# Tuning a minibinder against a UspA domain protein

The target is a UspA domain protein from Acidimicrobiaceae.

Target sequence: MVEAGFTEHRRVVVGYDGSESGRTALQFAVDEAKRRRSTLVIVYSWTVPEFGYGPTPSAVEELEAAGRALLDDATAQVRALEPDLDLETVLEEGNPASRLIEQCETADLLVVGARGHGGFTSLLLGSVSDQLVHHAPIPVVVVRRRA

Starting binder sequence: SLEEPEALLRRLNSSLVAVYVDDEGDYEANVYDPEAIAAYRRAREAGFEPVDVEFEDEDGEPYAQLVFVNEDGERIVPKPYRLPRQRRR

Folding the sequences together gives this model.
């Protein structure tokens, strides 16, 4: 009751996709979660490409396995930086922005890279980051490396 | 440094923060409050695209800021609160 203005969830969510921007965002989020004494939640979302009649079961298994490997790599990076940080990983299927917004319901901060695996150098925000600016119910940090 | 960046971010709930991190992990941050976000949305709806542009402060030190540019070269510059440069430590 006296804690007005403090974070209510003690969770920092970071969107991670293995890109250079994603790695930069991850490093910032680790420092921020440590500073806040909060759990870091690493989220990756994969999508099934639409090719008329859906993908085979083995193609789905490959996408899920690749996503798990990506999160295992992120986990290793976090543990190298902060061995004792409270850490969760989330692997989801679906639109990345939508899944990140869902995670925000139990978080105090959302961290993303400015871009994913593509984009033009003259643009700051990718399509995911832009959707998050419009819809996220908590502060959104967009991280970029300084040129 | 009387105020920590974390404390400021908590006060500016529902903000967009553009963070620029160097190789040492030091960063500068631009905080866009809801009014600045509304300006951002209007610029996007009007066909402007966001780009990073470097400016110089009064001391000649470079800083980055979002600028919205359309194909005719017109610019809109939403005005963020610029936080002092933060050390990683």
């Amino acid at each position: 009751m006296v804690e007005a203005g403090f974070t209510e969830h003690r969770r920092v969510v970071v969107g991670y996709d293995g890109s250079e921007s994603g790695r930069t965002a991850l490093q910032f989020a680790v420092d921020e979660a440590k500073r806040r004494r909060s759990t870091l939640v690493i989220v990756y979302s994969w999508t099934v490409p639409e090719f008329g009649y859906g993908p085979t079961p083995s193609a789905v298994e490959e996408l899920e396995a690749a996503g798990r490997a990506l999160l295992d790599d992120a986990t290793a990076q976090v543990r190298a930086l902060e061995p004792d940080l409270d850490l969760e990983t989330v692997l989801e299927e679906g639109n990345p922005a939508s899944r990140l917004i869902e995670q925000c319901e139990t978080a105090d901060l959302l961290v993303v890279g400015a871009r994913g695996h593509g984009g033009f150098t003259s643009l700051l925000l990718g399509s995911v980051s832009d959707q998050l600016v419009h819809h996220a119910p908590i502060p959104v940090v967009v991280v970029r490396r300084r040129a | 440094s009387l105020e920590e960046p974390e404390a400021l971010l908590r006060r500016l709930n529902s903000s967009l923060v553009a963070v620029y991190v160097d190789d040492e992990g030091d960063y500068e941050a631009n905080v866009y409050d809801p009014e600045a976000i509304a300006a951002y949305r209007r610029a996007r709806e009007a066909g402007f695209e966001p780009v990073d542009v470097e400016f110089e402060d009064e001391d000649g030190e470079p800083y980055a800021q979002l600028v919205f540019v359309n194909e005719d070269g017109e610019r809109i510059v939403p005005k963020p609160y610029r936080l002092p440069r933060q050390r990683r430590r």

All structures and binding effects here are predicted by computation rather than measured in a laboratory.

## V to F at position 17, E to K at position 49

Are these changes predicted to weaken or strengthen the binder's association with the target?

Result: They weaken it greatly. The parent, meaning the best design so far, remains the starting binder.

V17, on the binder's first strand, pairs its backbone with target V140 and V142 and rests against V141. E49, on the third strand, only grazes target L123. The candidate cannot be placed reliably on the target. Phenylalanine may be too bulky for the paired strands, but its effect cannot be separated from the charge reversal.

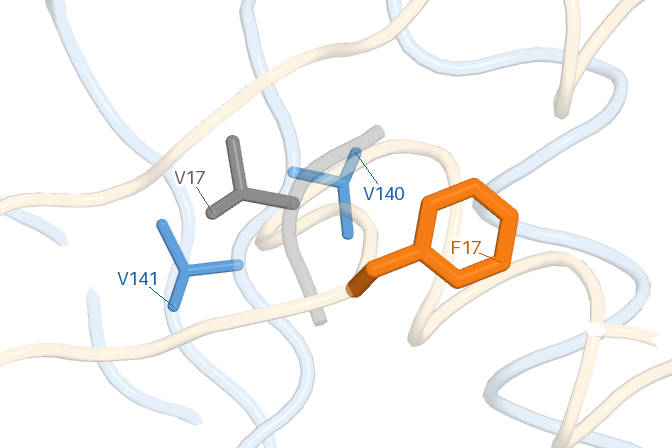
V to F at position 17, overlaid on the parent's pose near target V140 and V141, with the old side chain gray, the new one orange and target residues blue. Throughout, dashed lines are the polar contacts of just the one model drawn; some don't hold up in repeat predictions, and the text doesn't count them.

## A to V at position 18

True or false: this change makes very little difference to predicted binding.

Result: False; binding improves, and the candidate becomes the parent.

On the first strand, alanine scarcely reaches target V142, whereas valine packs against target L124. Valine favors strands and offers more nonpolar surface, either of which could explain the gain.

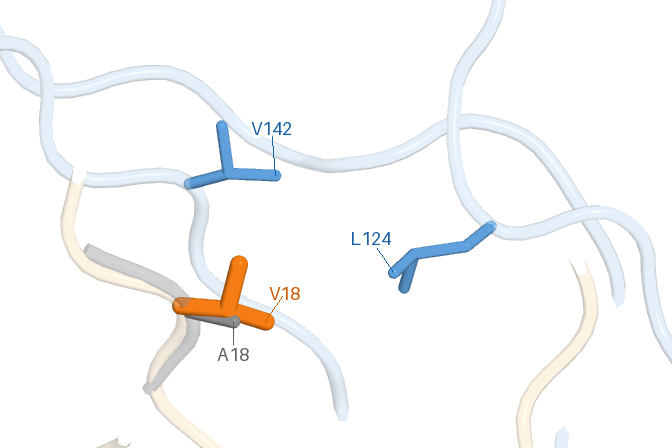
A to V at position 18, with target L124 and V142.

## Y to V at position 27, R to H at position 44

Does this candidate represent an improvement in modelled binding?

Result: No, a regression, so the parent stays.

Y27, on the second strand, leans on target F28, while valine finds no stable partner. In the second helix, histidine trades R44's salt bridge to target D130 for packing and a backbone hydrogen bond at target L125. The binder shifts: its R41 takes over D130, while its V21 and Y40 lose packing on target T24 and V133. Losing the aromatic ring may matter, though the changes are tested together.

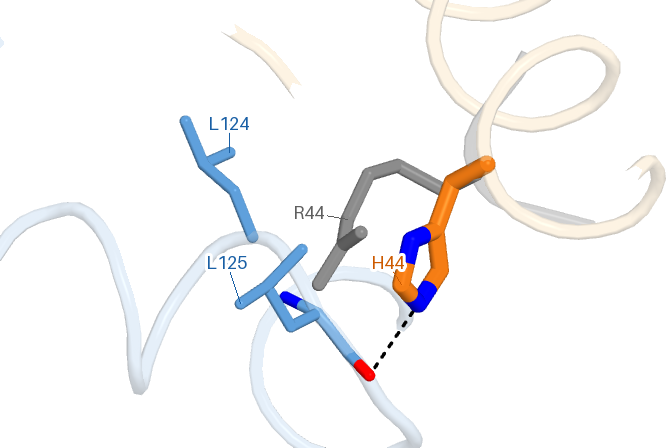
R to H at position 44, with the parent overlaid on the new pose near target L124 and L125.

## L to D at position 16

What happens to predicted affinity when this change enters the binder?

Result: It falls sharply, and leucine stays.

L16 sits on the first strand and, in the starting complex, lies against target V133. With aspartate, no convincing complex forms. The likely cost is burying a charge against a nonpolar surface.

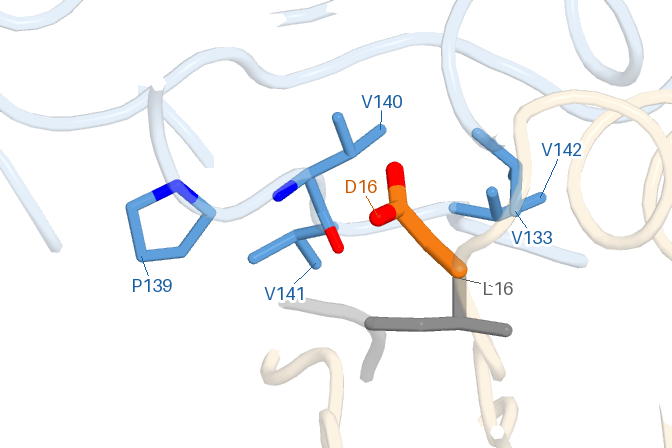
L to D at position 16, overlaid on the parent's pose near target V133 and P139 to V142.

## P to R at position 50

Is this change expected to weaken or strengthen the association?

Result: It weakens it severely and is dropped.

P50, on the third strand, nestles against target L123 and L125. Arginine leaves the binder without a dependable pose, probably because a long, charged side chain fits poorly where a compact ring meets leucines.

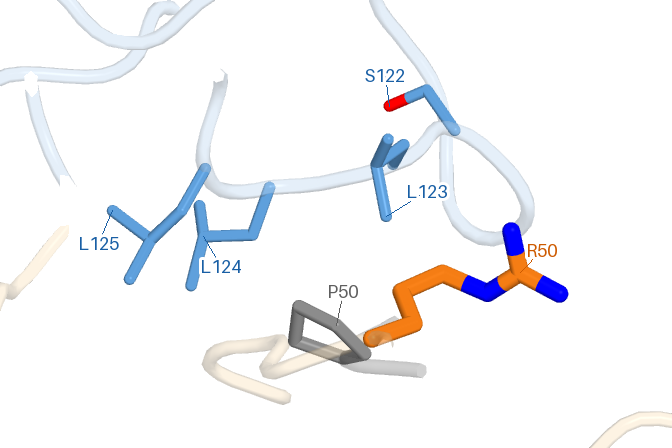
P to R at position 50, overlaid on the parent's pose near target S122 to L125.

## D to A at position 52, E to Q at position 54

True or false: these changes leave computed binding much as it is.

Result: False; binding deteriorates badly, and neither is kept.

On the third strand, D52 forms a salt bridge with target R144 and touches L124, while E54 pairs with target R146. The candidate loses these negative charges and has no reliable placement. Charge pairing with the arginines appears important, though each acid's share is unknown.

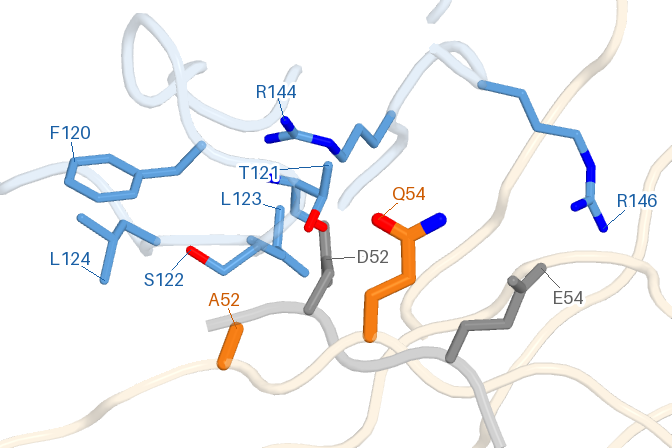
D to A at position 52 and E to Q at position 54, with target F120 to L124, R144 and R146.

## Y to L at position 27

Does this change improve predicted binding?

Result: No, it is a large regression, and tyrosine stays.

Tyrosine packs against target F28, which leucine only brushes. Being hydrophobic seems insufficient here: the poor contact made by both valine and leucine suggests a need for a ring's reach and flat face.

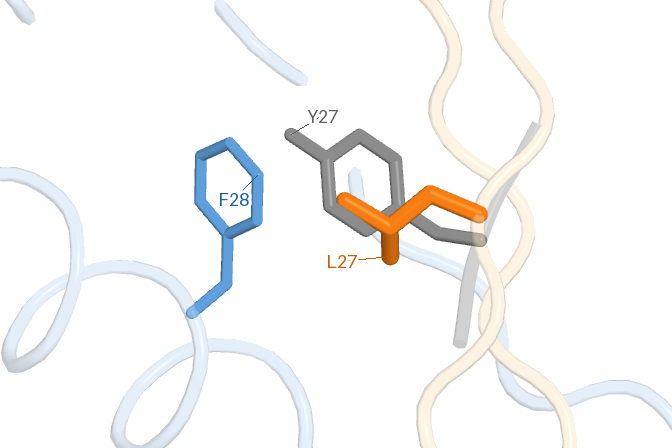
Y to L at position 27, with target F28.

## V to R at position 17

What happens to modelled affinity with this change?

Result: It falls steeply, and the parent stands.

V17 belongs to the backbone pairing with target V140 and V142. With arginine, no trustworthy pose emerges. A large, charged side chain in these mostly nonpolar surroundings plausibly disrupts the pairing.

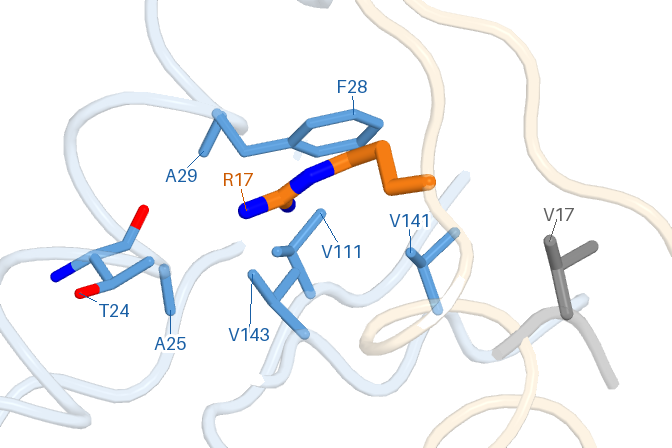
V to R at position 17, overlaid on the parent's pose near target F28, V111, V141 and V143.

## S to N at position 15

Does this change weaken or strengthen the predicted association?

Result: It strengthens it greatly, giving a new parent.

In the loop before the first strand, serine makes a backbone hydrogen bond with target V140. Asparagine keeps it, adds hydrogen bonds to the backbone of target V133 and A136, and packs against V133. Its longer amide side chain probably reaches groups that serine cannot. The pose also shifts, bringing binder S1 against target R35 and binder L2 against target F28 and E32, which may contribute.

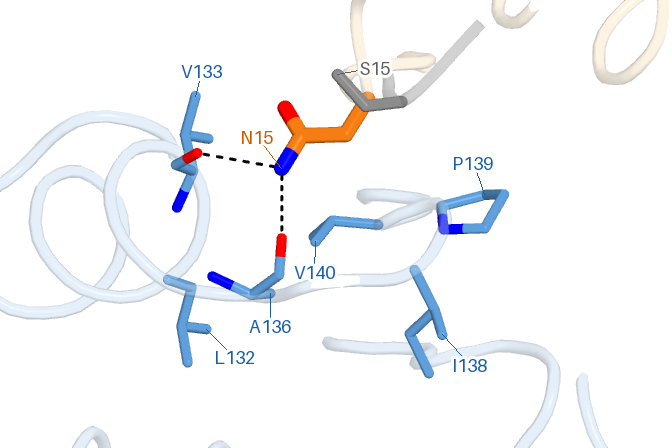
S to N at position 15, with target V133, A136 and V140.

## V to I at position 17, Y to M at position 40

True or false: these changes hardly alter expected binding.

Result: False; binding improves, and both are carried forward.

Isoleucine preserves the backbone pairing and packs against target V141, a contact valine makes in the starting binder but not in the parent. In the second helix, methionine still touches target L125 but gives up tyrosine's hydrogen bonds to the backbone of L124 and L125. Binder N15 also loses its packing on target V133. A snugger nonpolar fit may outweigh these losses, but neither change can be credited alone.

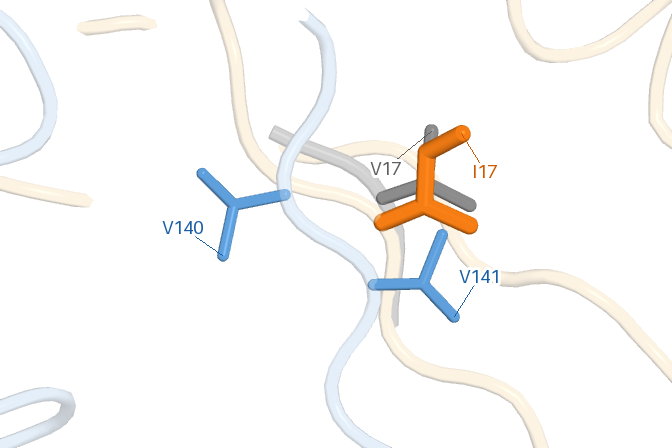
V to I at position 17, with target V140 and V141.

## D to S at position 22, E to P at position 28

Is this candidate an improvement in computed binding?

Result: No, a major regression, and it is set aside.

Position 22, on the first strand, only skims target R146 before and after. On the second strand, proline removes E28's salt bridge to R146. The binder moves, losing packing against target R35, P139 and R144 while gaining some at V143. Proline lacks a backbone NH and may also distort the strand, although serine could share the blame.

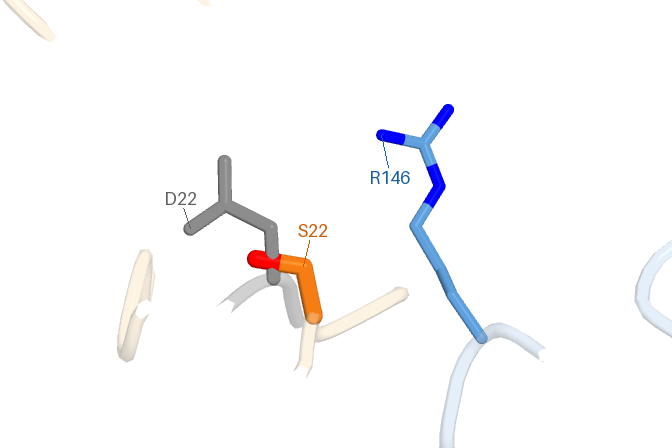
D to S at position 22, with target R146.

## L to I at position 66, R to W at position 89

What do these changes do to predicted affinity?

Result: It holds steady, and the parent is retained.

On the fourth strand, isoleucine lies against target R144 as leucine does. At the binder's tail, tryptophan removes a positive charge near target K34 but makes no lasting contact. Neither that relief nor renewed packing of binder N15 on target V133 brings an evident net gain.

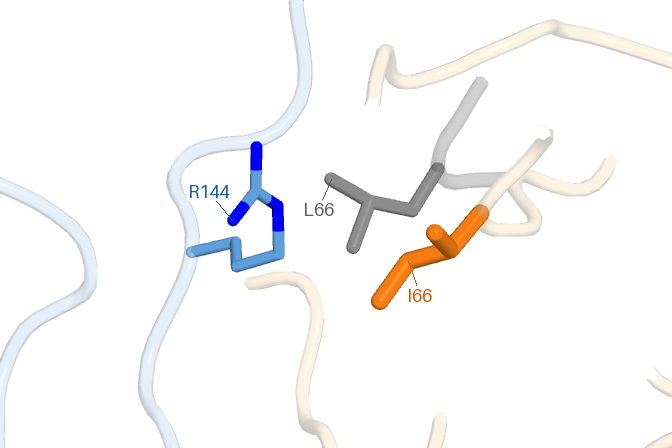
L to I at position 66, with target R144.

## Y to F at position 27

Does this change weaken or strengthen the modelled association?

Result: It does neither, so tyrosine remains.

Both rings pack against target F28. Together with the valine and leucine candidates, this suggests that the ring matters and the hydroxyl is dispensable.

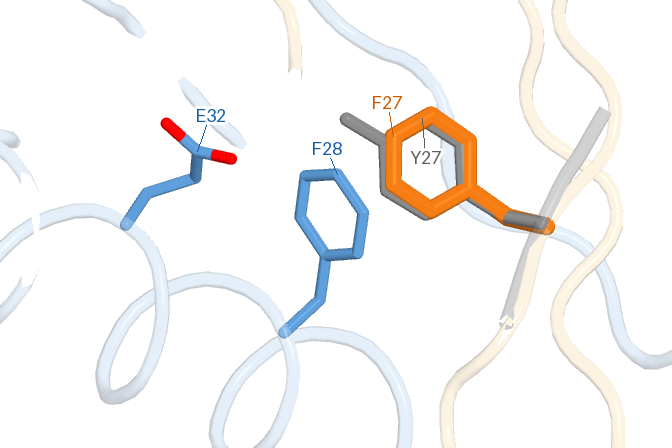
Y to F at position 27, with target F28 and E32.

## Y to W at position 20

True or false: this change has very little effect on predicted binding.

Result: True, and the parent is kept.

From the first strand, either ring lies against target R144 and R146. Aromatic faces suit arginine side chains, and the larger ring apparently adds little. Binder P62 loses its backbone hydrogen bond to R146 without an obvious net cost.

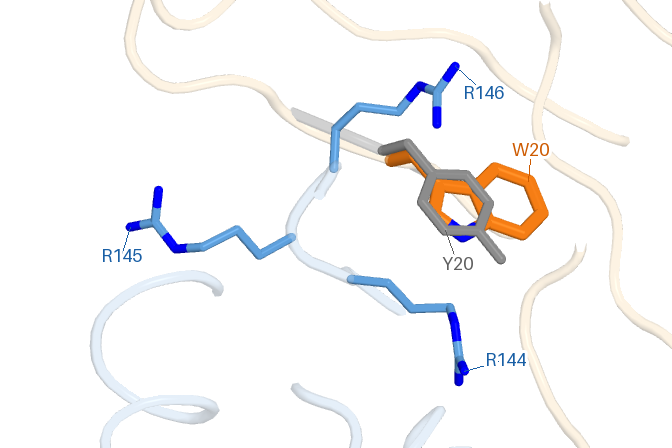
Y to W at position 20, with target R144, R145 and R146.

## V to W at position 19

Does this change bring an improvement in expected binding?

Result: No, a large regression, and valine stays.

V19, on the first strand, fits against target F28, V141 and V143. Tryptophan keeps the backbone bonds to target V142 and R144 but loses V141. The pose shifts, separating binder Y27 from target F28 and binder S1 from target R35. The bulky ring probably crowds a site sized for valine.

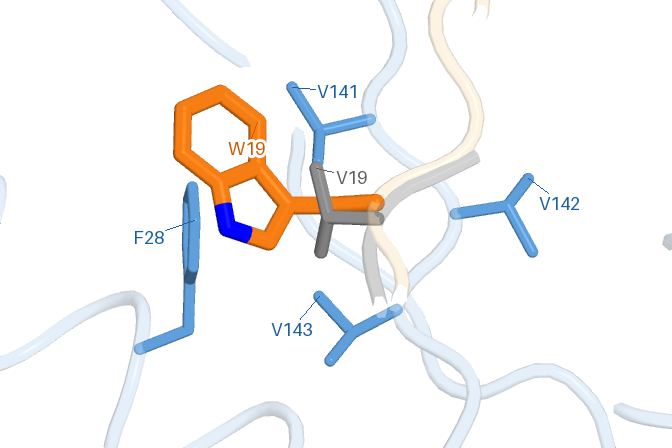
V to W at position 19, with target F28 and V141 to V143.

## R to E at position 88

What happens to computed affinity when this change is introduced?

Result: It stays about the same, and arginine is retained.

In the binder's tail, R88 packs against target D31 and forms a salt bridge with it. Glutamate loses this and merely grazes target R35. A salt bridge on a presumably mobile, exposed tail may be worth little.

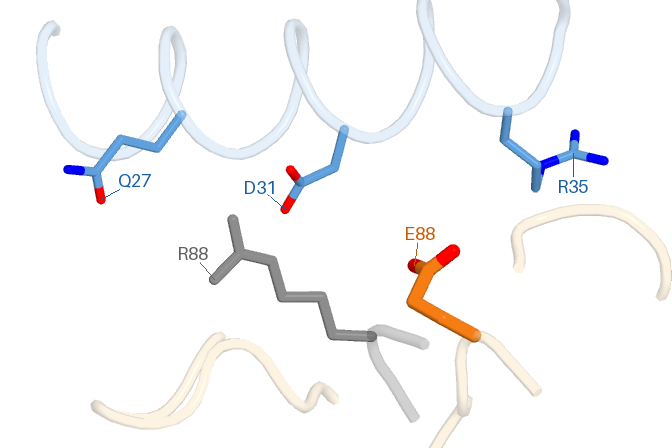
R to E at position 88, with target Q27, D31 and R35.

## What this target wants from a binder

The best design carries S to N at position 15, V to I at position 17, A to V at position 18 and Y to M at position 40. It is predicted to bind far better than the starting binder, with a confidently modelled interface.

Final binder sequence: SLEEPEALLRRLNSNLIVVYVDDEGDYEANVYDPEAIAAMRRAREAGFEPVDVEFEDEDGEPYAQLVFVNEDGERIVPKPYRLPRQRRR

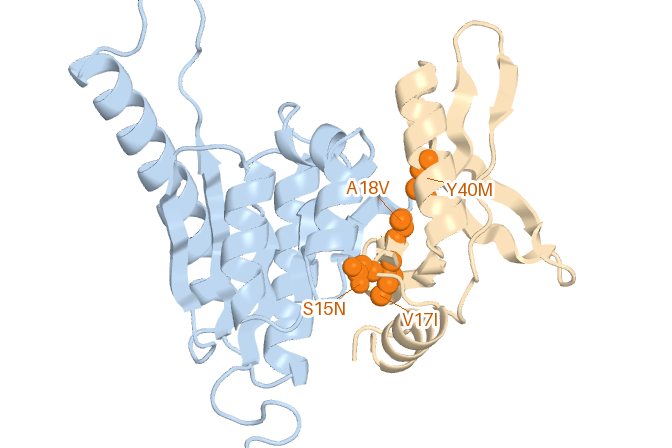
The final complex, with the target pale blue, the binder pale orange and side chains that differ from the start as orange spheres.

The predictions favor a binder strand paired with target V140 to R146, preceded by asparagine at position 15 to reach the backbone of target V133 and A136. Along that strand they favor moderately sized nonpolar side chains: leucine at 16, isoleucine or valine at 17, and valine at 18 and 19.

Around this core, they favor an aromatic ring at binder position 27 for target F28, and proline over arginine at 50. Methionine at 40 is supported only alongside isoleucine at 17. Acids at 28, 52 and 54 appear to suit target R144 and R146, though that evidence also comes from combined changes. Binder positions 20, 66, 88 and 89 tolerate the replacements tried.

The predictions argue against aspartate at 16, arginine at 17, bulky rings at 19 and possibly 17, aliphatic side chains at 27, and stripping away the acids that face the target's arginines.